# Side-chain swaps in an antibody Fv against a DUF4304 domain-containing protein

## The starting design

The starting design is an antibody Fv that sits along a helix of its target, a DUF4304 domain-containing protein from a Myxococcales bacterium.

Target sequence: MPAPQAQDHHPDQILDFLAKRGFDGLRARKRGTAVIVESGPHSEPLNHFRVRRDTVHLWRLDFADHRGRWESTLFRGQLDALLEIVVSQFPWTISNPERI

Starting design: VH: DVQLQESGPSLVKPSQTLSLTCSVTGDSVSRHLWSWIRKFPGNRLEYMGYVNSSGKTAYNPSLKSRISITRDTSKNQYYLDLNSVTTEDTATYYCANFRNSYWGQGTLVTVSA VL: DIVLTQSPATLSVTPGNSVSLSCRASQSVSSVLHWYQQKSHESPRLLIKYASALESGIPSRFRGRGRGTRFRLSINSVETEDFGMYFCQQSRENPDTFGGGTKLEIK

Predicted complex (target, then binder):
Amino acid sequence: MPAPQAQDHHPDQILDFLAKRGFDGLRARKRGTAVIVESGPHSEPLNHFRVRRDTVHLWRLDFADHRGRWESTLFRGQLDALLEIVVSQFPWTISNPERI
Amino acid sequence: DVQLQESGPSLVKPSQTLSLTCSVTGDSVSRHLWSWIRKFPGNRLEYMGYVNSSGKTAYNPSLKSRISITRDTSKNQYYLDLNSVTTEDTATYYCANFRNSYWGQGTLVTVSA
Amino acid sequence: DIVLTQSPATLSVTPGNSVSLSCRASQSVSSVLHWYQQKSHESPRLLIKYASALESGIPSRFRGRGRGTRFRLSINSVETEDFGMYFCQQSRENPDTFGGGTKLEIK
């Protein structure tokens, strides 16, 4: 079965989660089954991570490498659980220096 | 499942500090957001503030000089202190977690001489 | 502070009919707006998060839509258990704010 598309509310849900935990200055956008979290000027965006739907209820987590390519992790779970992993275990991936 | 329960006095005199405890089971107060919300007579709801997973707080500016939200991770509790209360602080007080998916039962606090 | 204005203040409906409740924000809240139901002597119950996402355990007759400053909650085929107060809440900017509520009552 193909993975479901990301929905219109997912970017704001992700940004709200992150902002409430002190990670602001970020943008989120849908792309197919994924939501990409980025920062910086729109002309030169810096990708941080993405979450992509696997099933109706489950997501997967990928981090951007230094070249902007996606590196898959083994994390799979509900959206808020994956976001909690990012903020608690990998905060440096979204701690943009200009957002300090 | 996550459960929240408010406790504290139901009657507080004007000028005193209103102090409430929220006891949490099924999750840790060291994670997520933990909020206080109150409902005045006449069905008006007011968001008071929260404490986040790093222990930082955000308060409603209308309460900023009077409000303190703290937590005790060893007891899995978080607290509301509201200083210098007046009769206008009479309300039902609720504790709630992230995005208010889980609410306590609410506790009515009356401020009266 | 972002002001949320709910209308109508009271909505009388015969069970089985459908209704739509309005929430208007004084400035854009993007989609960071949530809907709650509160019955007498109960705590608020989250129905819809982020304008359109149905909370787990909430019947599919509840639907939310909107973005920016205009939001609606629809209830298809109202059931007797649906009567009570409905509040919208924005969490886009501190302080979070609530609308004044819409009372849904039996006609």

Every structure and binding effect here is a computed estimate, presumably a reasonable one, and none has been measured. Numbering is sequential along each chain. Binder residues carry the prefix VH or VL, and residues without a prefix belong to the target.

VL Y50, in CDR-L2, lies across H9, D12, Q13 and D16 and hydrogen-bonds to D16, while VL A53 rests on H9. In CDR-L1, VL S30 and VL S31 hydrogen-bond to D12, and VL V32 leans on D12 and D16. The framework residue VL R67 forms a salt bridge with D12.

Farther along the helix, VH L33 and VH Y50 press against K20, and VH N52 and VL S91 make hydrogen bonds to it. VH R99 reaches a different part of the chain to pair with D80. Each mutant is built on the current lead and compared with it, beginning with this design.

## VH Y50D and VH R99Y

Together, VH Y50D and VH R99Y are expected to hurt binding badly. The mutant has no reliable modelled placement, so its contacts are unknown. The first swap takes away the CDR-H2 ring that lies against K20, and the second removes the CDR-H3 charge that pairs with D80. Either loss could be responsible, and the starting design remains the current lead.

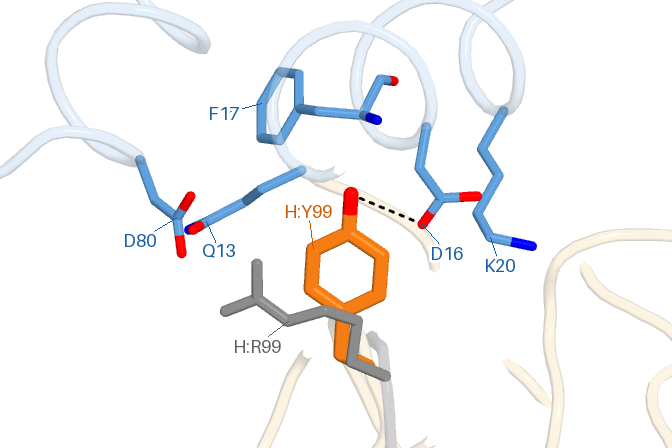
VH R99Y is shown near Q13, D16, F17, K20 and D80, with the old side chain gray, the new one orange and target residues blue. Dashes in these pictures mark polar contacts in a single prediction; a bond that most other predictions lack is treated as absent in the text.

## VL Y50N

The predicted effect of VL Y50N is strongly negative, and the swap is dropped. With the tyrosine gone, the Fv finds no dependable position on the target. Asparagine can still form hydrogen bonds, but it is too small to span H9, D12, Q13 and D16, which suggests that broad coverage of the helix matters here.

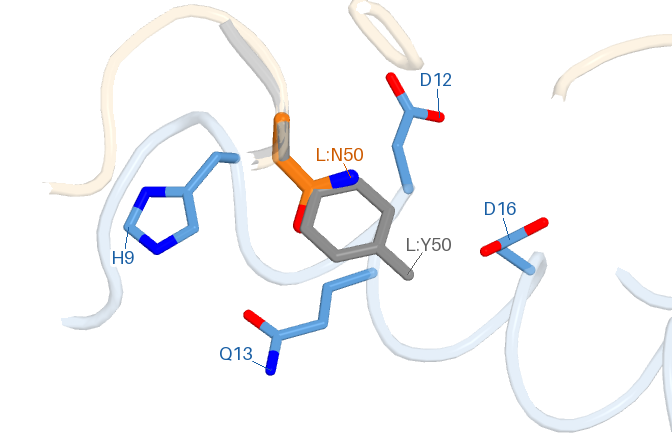
VL Y50N is laid onto the earlier design's pose beside H9, D12, Q13 and D16.

## VL S31M

VL S31M is expected to help, and this mutant becomes the current lead. Serine hydrogen-bonds to D12 through both side chain and backbone. Methionine keeps the backbone bond and stretches across D8, H9 and D12. The added packing from this long, flexible side chain apparently outweighs the loss of both the serine hydroxyl and the salt bridge from VL R67 to D12.

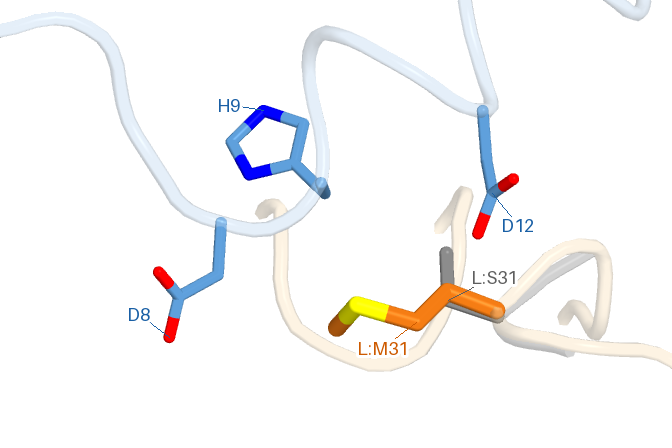
VL S31M is shown with D8, H9 and D12.

## VH R99K

VH R99K makes little predicted difference and is not kept. In the current lead, the arginine only grazes Q13, D16 and F17, whereas lysine forms a salt bridge with D80. Either basic side chain seems acceptable near these acidic residues, and the recovered ion pair brings no evident advantage.

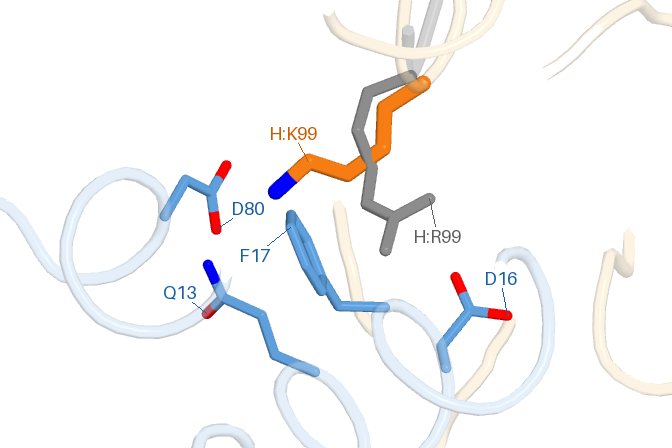
VH R99K is shown among Q13, D16, F17 and D80.

## VH L33I and VL Y50E

Combining VH L33I with VL Y50E has a large negative predicted effect, and neither swap is retained. No trustworthy complex emerges. The leucine in CDR-H1 contacts K20 and R21 in the current lead, and isoleucine changes its shape only modestly. Glutamate replaces the VL ring with a negative charge facing D12 and D16. Given the result for VL Y50N, that swap is the likelier cause.

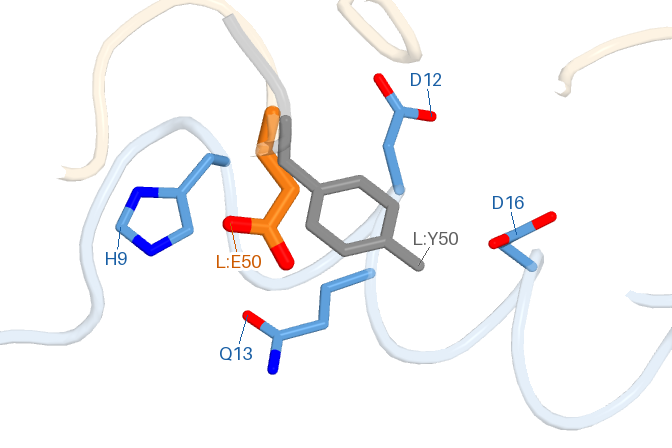
VL Y50E is laid onto the earlier design's pose next to H9, D12, Q13 and D16.

## VH F98Y and VH S101D

With VH F98Y and VH S101D, predicted binding is essentially unchanged, so the current lead stands. Both positions are in CDR-H3. The phenylalanine rests on F17, while the tyrosine lies against K20 instead, perhaps exchanging one packing partner for another of similar value. Neither serine nor aspartate at VH 101 holds a lasting contact with the target.

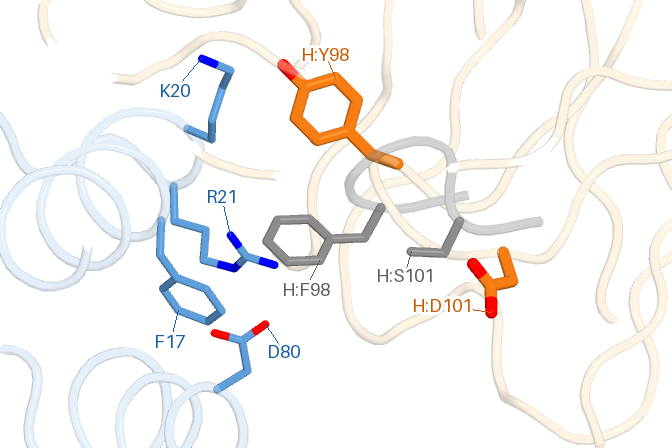
VH F98Y and VH S101D are shown with F17, K20, R21 and D80.

## VL Y50F

The predicted effect of VL Y50F is neutral, and the current lead keeps its tyrosine. Phenylalanine covers the same stretch of H9, D12, Q13 and D16 but cannot hydrogen-bond to D16, and VL V32 also loses touch with that aspartate. Set beside the asparagine result, this indicates that the ring does the work and the hydroxyl is dispensable.

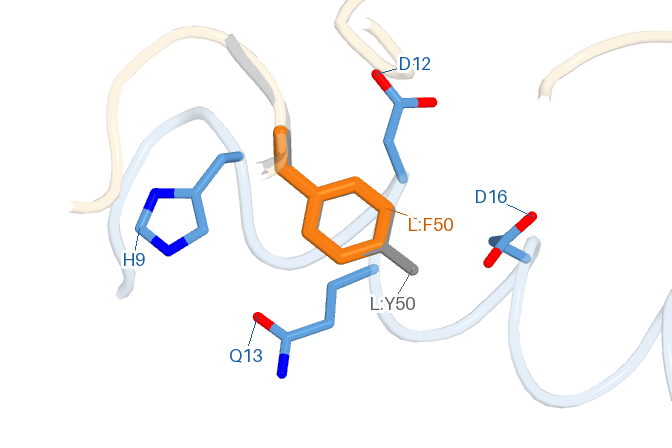
VL Y50F is shown against H9, D12, Q13 and D16.

## VL Y50F and VL S52E

Pairing VL Y50F with VL S52E is expected to help, and both swaps enter the current lead. The ring keeps its footprint, again without the bond to D16. Serine at VL 52 scarcely reaches H9, but the longer glutamate lies against it and hydrogen-bonds to both its side chain and its backbone. Because VL Y50F alone is neutral, the gain probably comes from the glutamate.

Other contacts shift as well. VH F98 picks up R21 and VH R99 bonds to the backbone of Q13, while VL M31 no longer packs against D12, nor VL V32 against D16.

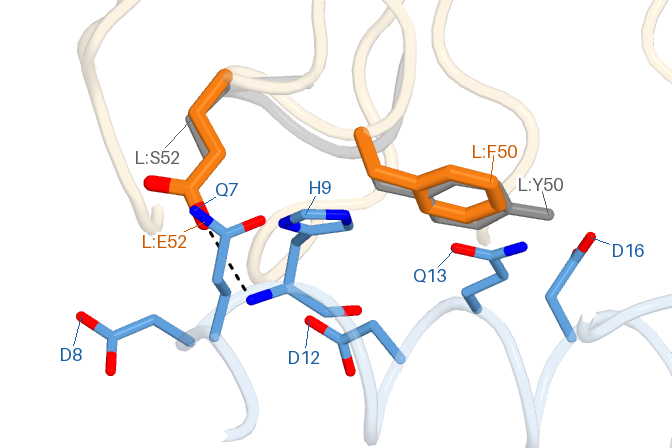
VL Y50F and VL S52E are shown with Q7, D8, H9, D12, Q13 and D16.

## VH Y50G and VL S30N

The mutant carrying VH Y50G and VL S30N is expected to bind far less well and is set aside. Its position on the target is unresolved. Glycine removes the whole side chain that supports K20, and asparagine alters the reach of the group that hydrogen-bonds to D12. Both poor results involving VH Y50 are consistent with a need for its ring, though neither isolates it.

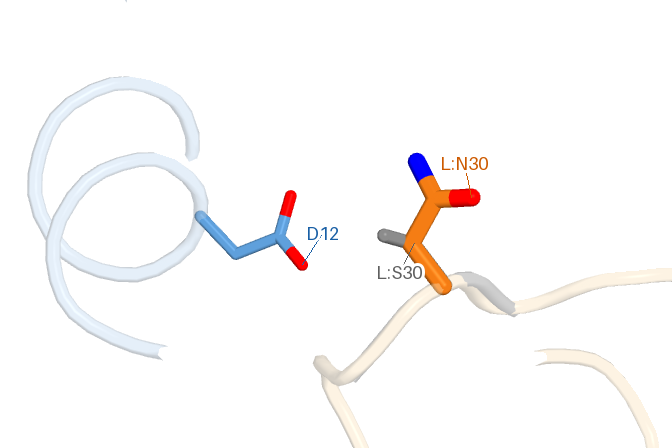
VL S30N is laid onto the earlier design's pose beside D12.

## VL E52S and VL S91H

VL E52S with VL S91H is expected to hurt severely, leaving the current lead in place. The Fv no longer docks convincingly. Returning to serine gives up the side chain that grips H9, but earlier designs sit on the target with serine there. Suspicion therefore falls on the histidine in CDR-L3, which may crowd the spot where VL S91 makes its backbone hydrogen bond to K20.

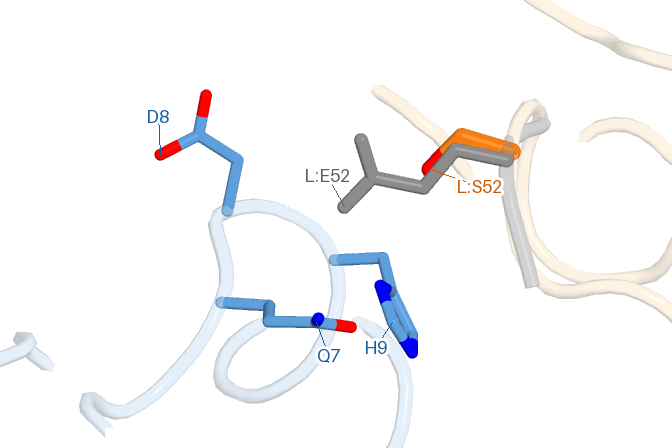
VL E52S is shown near Q7, D8 and H9.

## VH F98L and VL S91Y

For VH F98L plus VL S91Y, the predicted effect is sharply negative, and both are discarded. There is no settled complex to inspect. Leucine offers less flat surface than the phenylalanine that contacts F17 and R21, and tyrosine again puts a large ring where serine sits close to K20. Lost packing and crowding are both plausible explanations.

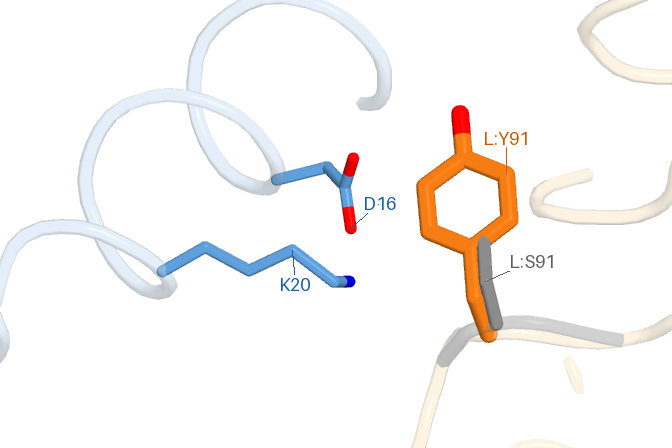
VL S91Y is laid onto the earlier design's pose near D16 and K20.

## VH L33I and VL E52Q

VH L33I and VL E52Q together are expected neither to help nor to hurt, and the current lead is unchanged. Isoleucine stays on K20 but lets go of R21. Glutamine still lies against H9 and bonds to its side chain, although the bond to its backbone disappears, and VL R67 now touches D8.

Length and hydrogen bonding thus seem to matter more than charge at VL 52. The tolerance of isoleucine also strengthens the case against VL Y50E in the earlier pairing.

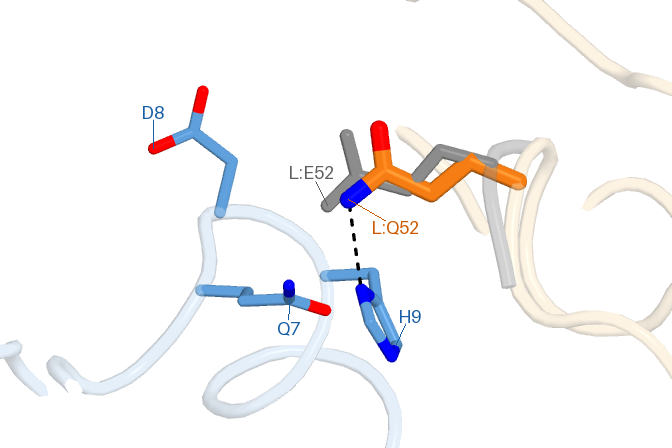
VL E52Q is shown with Q7, D8 and H9.

## VL E52A and VL S91D

A large drop in predicted binding follows from VL E52A and VL S91D, so neither is carried forward. The binding arrangement is too uncertain to read. Alanine cannot make the glutamate's hydrogen bonds to H9. Aspartate at VL 91 might attract K20, but it also brings a negative charge near D16. All three replacements of VL S91 occur in poor mutants, always alongside another swap.

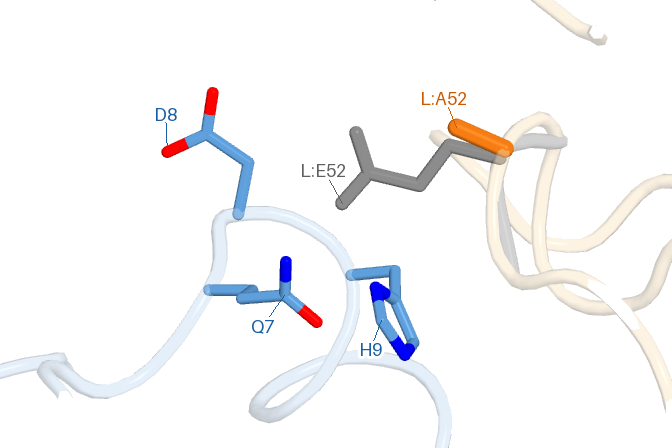
VL E52A is laid onto the earlier design's pose beside Q7, D8 and H9.

## VL S30L and VL F50Q

VL S30L and VL F50Q are jointly expected to hurt a great deal and are rejected. Here too, no credible placement is found. Leucine cannot supply the serine's hydrogen bond to D12, and glutamine lacks the flat face that covers H9, D12, Q13 and D16. The result fits an aromatic preference at VL 50, although the leucine may contribute.

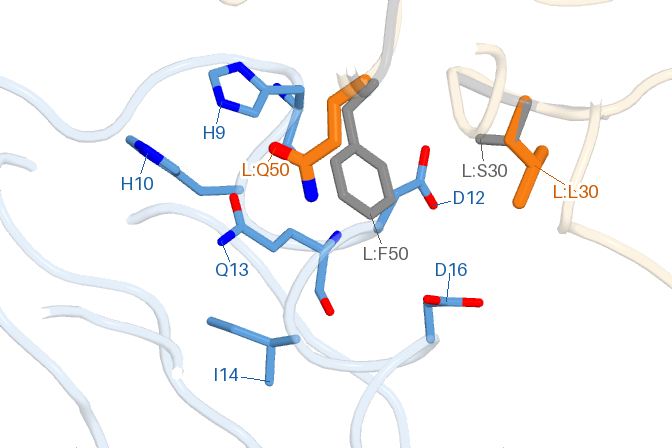
VL F50Q and VL S30L are laid onto the earlier design's pose with H9, H10, D12, Q13, I14 and D16.

## VH N52Q and VL V32S

The predicted effect of VH N52Q with VL V32S is positive, and this mutant takes over as the current lead. In CDR-H2, asparagine bonds to the backbone of K20, whereas the longer glutamine lies against R21. In CDR-L1, valine packs against D12, which the smaller serine only brushes.

Around them, VH Y50 gains a hydrogen bond to the K20 backbone, VL M31 regains its packing against D12, and VL S91 trades its bond to K20 for one to D16. The benefit may come from this resettling, and it cannot be assigned to either swap alone.

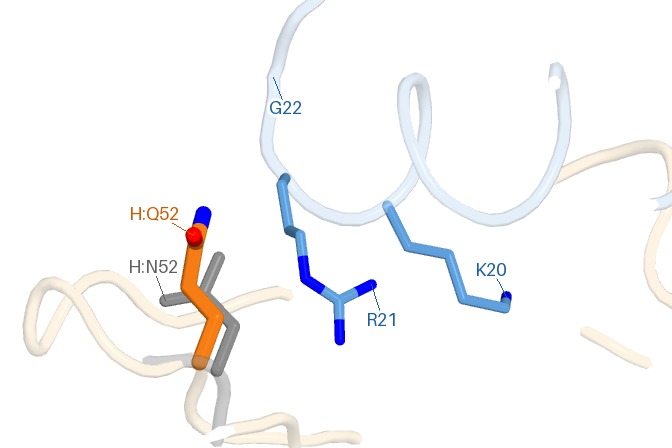
VH N52Q is shown with K20, R21 and G22.

## The final design

This last mutant is the best overall. It carries VH N52Q, VL S31M, VL V32S, VL Y50F and VL S52E, and it is expected to bind far better than the starting design.

Final design: VH: DVQLQESGPSLVKPSQTLSLTCSVTGDSVSRHLWSWIRKFPGNRLEYMGYVQSSGKTAYNPSLKSRISITRDTSKNQYYLDLNSVTTEDTATYYCANFRNSYWGQGTLVTVSA VL: DIVLTQSPATLSVTPGNSVSLSCRASQSVSMSLHWYQQKSHESPRLLIKFAEALESGIPSRFRGRGRGTRFRLSINSVETEDFGMYFCQQSRENPDTFGGGTKLEIK

Its interface is modelled with confidence and includes salt bridges from unchanged residues. VH R99 pairs with D16 and D80, VL R67 with D8, VL R92 with D12, and VL D96 with K20.

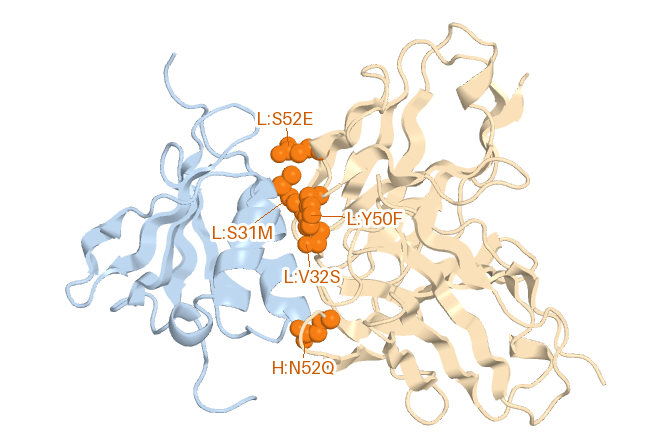
The whole final complex is shown with the target pale blue, the binder pale orange and the side chains that differ from the start as orange spheres.

## What the target wants from a binder

The predictions favor broad coverage of the helix from H9 to R21. The clearest preference is for an aromatic ring at VL 50, either tyrosine or phenylalanine, across H9, D12, Q13 and D16. Near H9 they favor longer side chains: methionine at VL 31 for packing, and glutamate or glutamine at VL 52 for hydrogen bonding.

Around F17, K20 and R21, the favored designs have leucine or isoleucine at VH 33, tyrosine at VH 50 and an aromatic residue at VH 98. Arginine or lysine at VH 99 suits the acidic neighborhood of D16 and D80. Glutamine at VH 52 and serine at VL 32 are supported only as a pair.

The main thing to avoid is a polar, nonaromatic side chain at VL 50. On weaker evidence, drawn entirely from paired swaps, the predictions also argue against bulk or negative charge at VL 91, against removing the VH Y50 ring, and against replacing the serine at VL 30 that bonds to D12.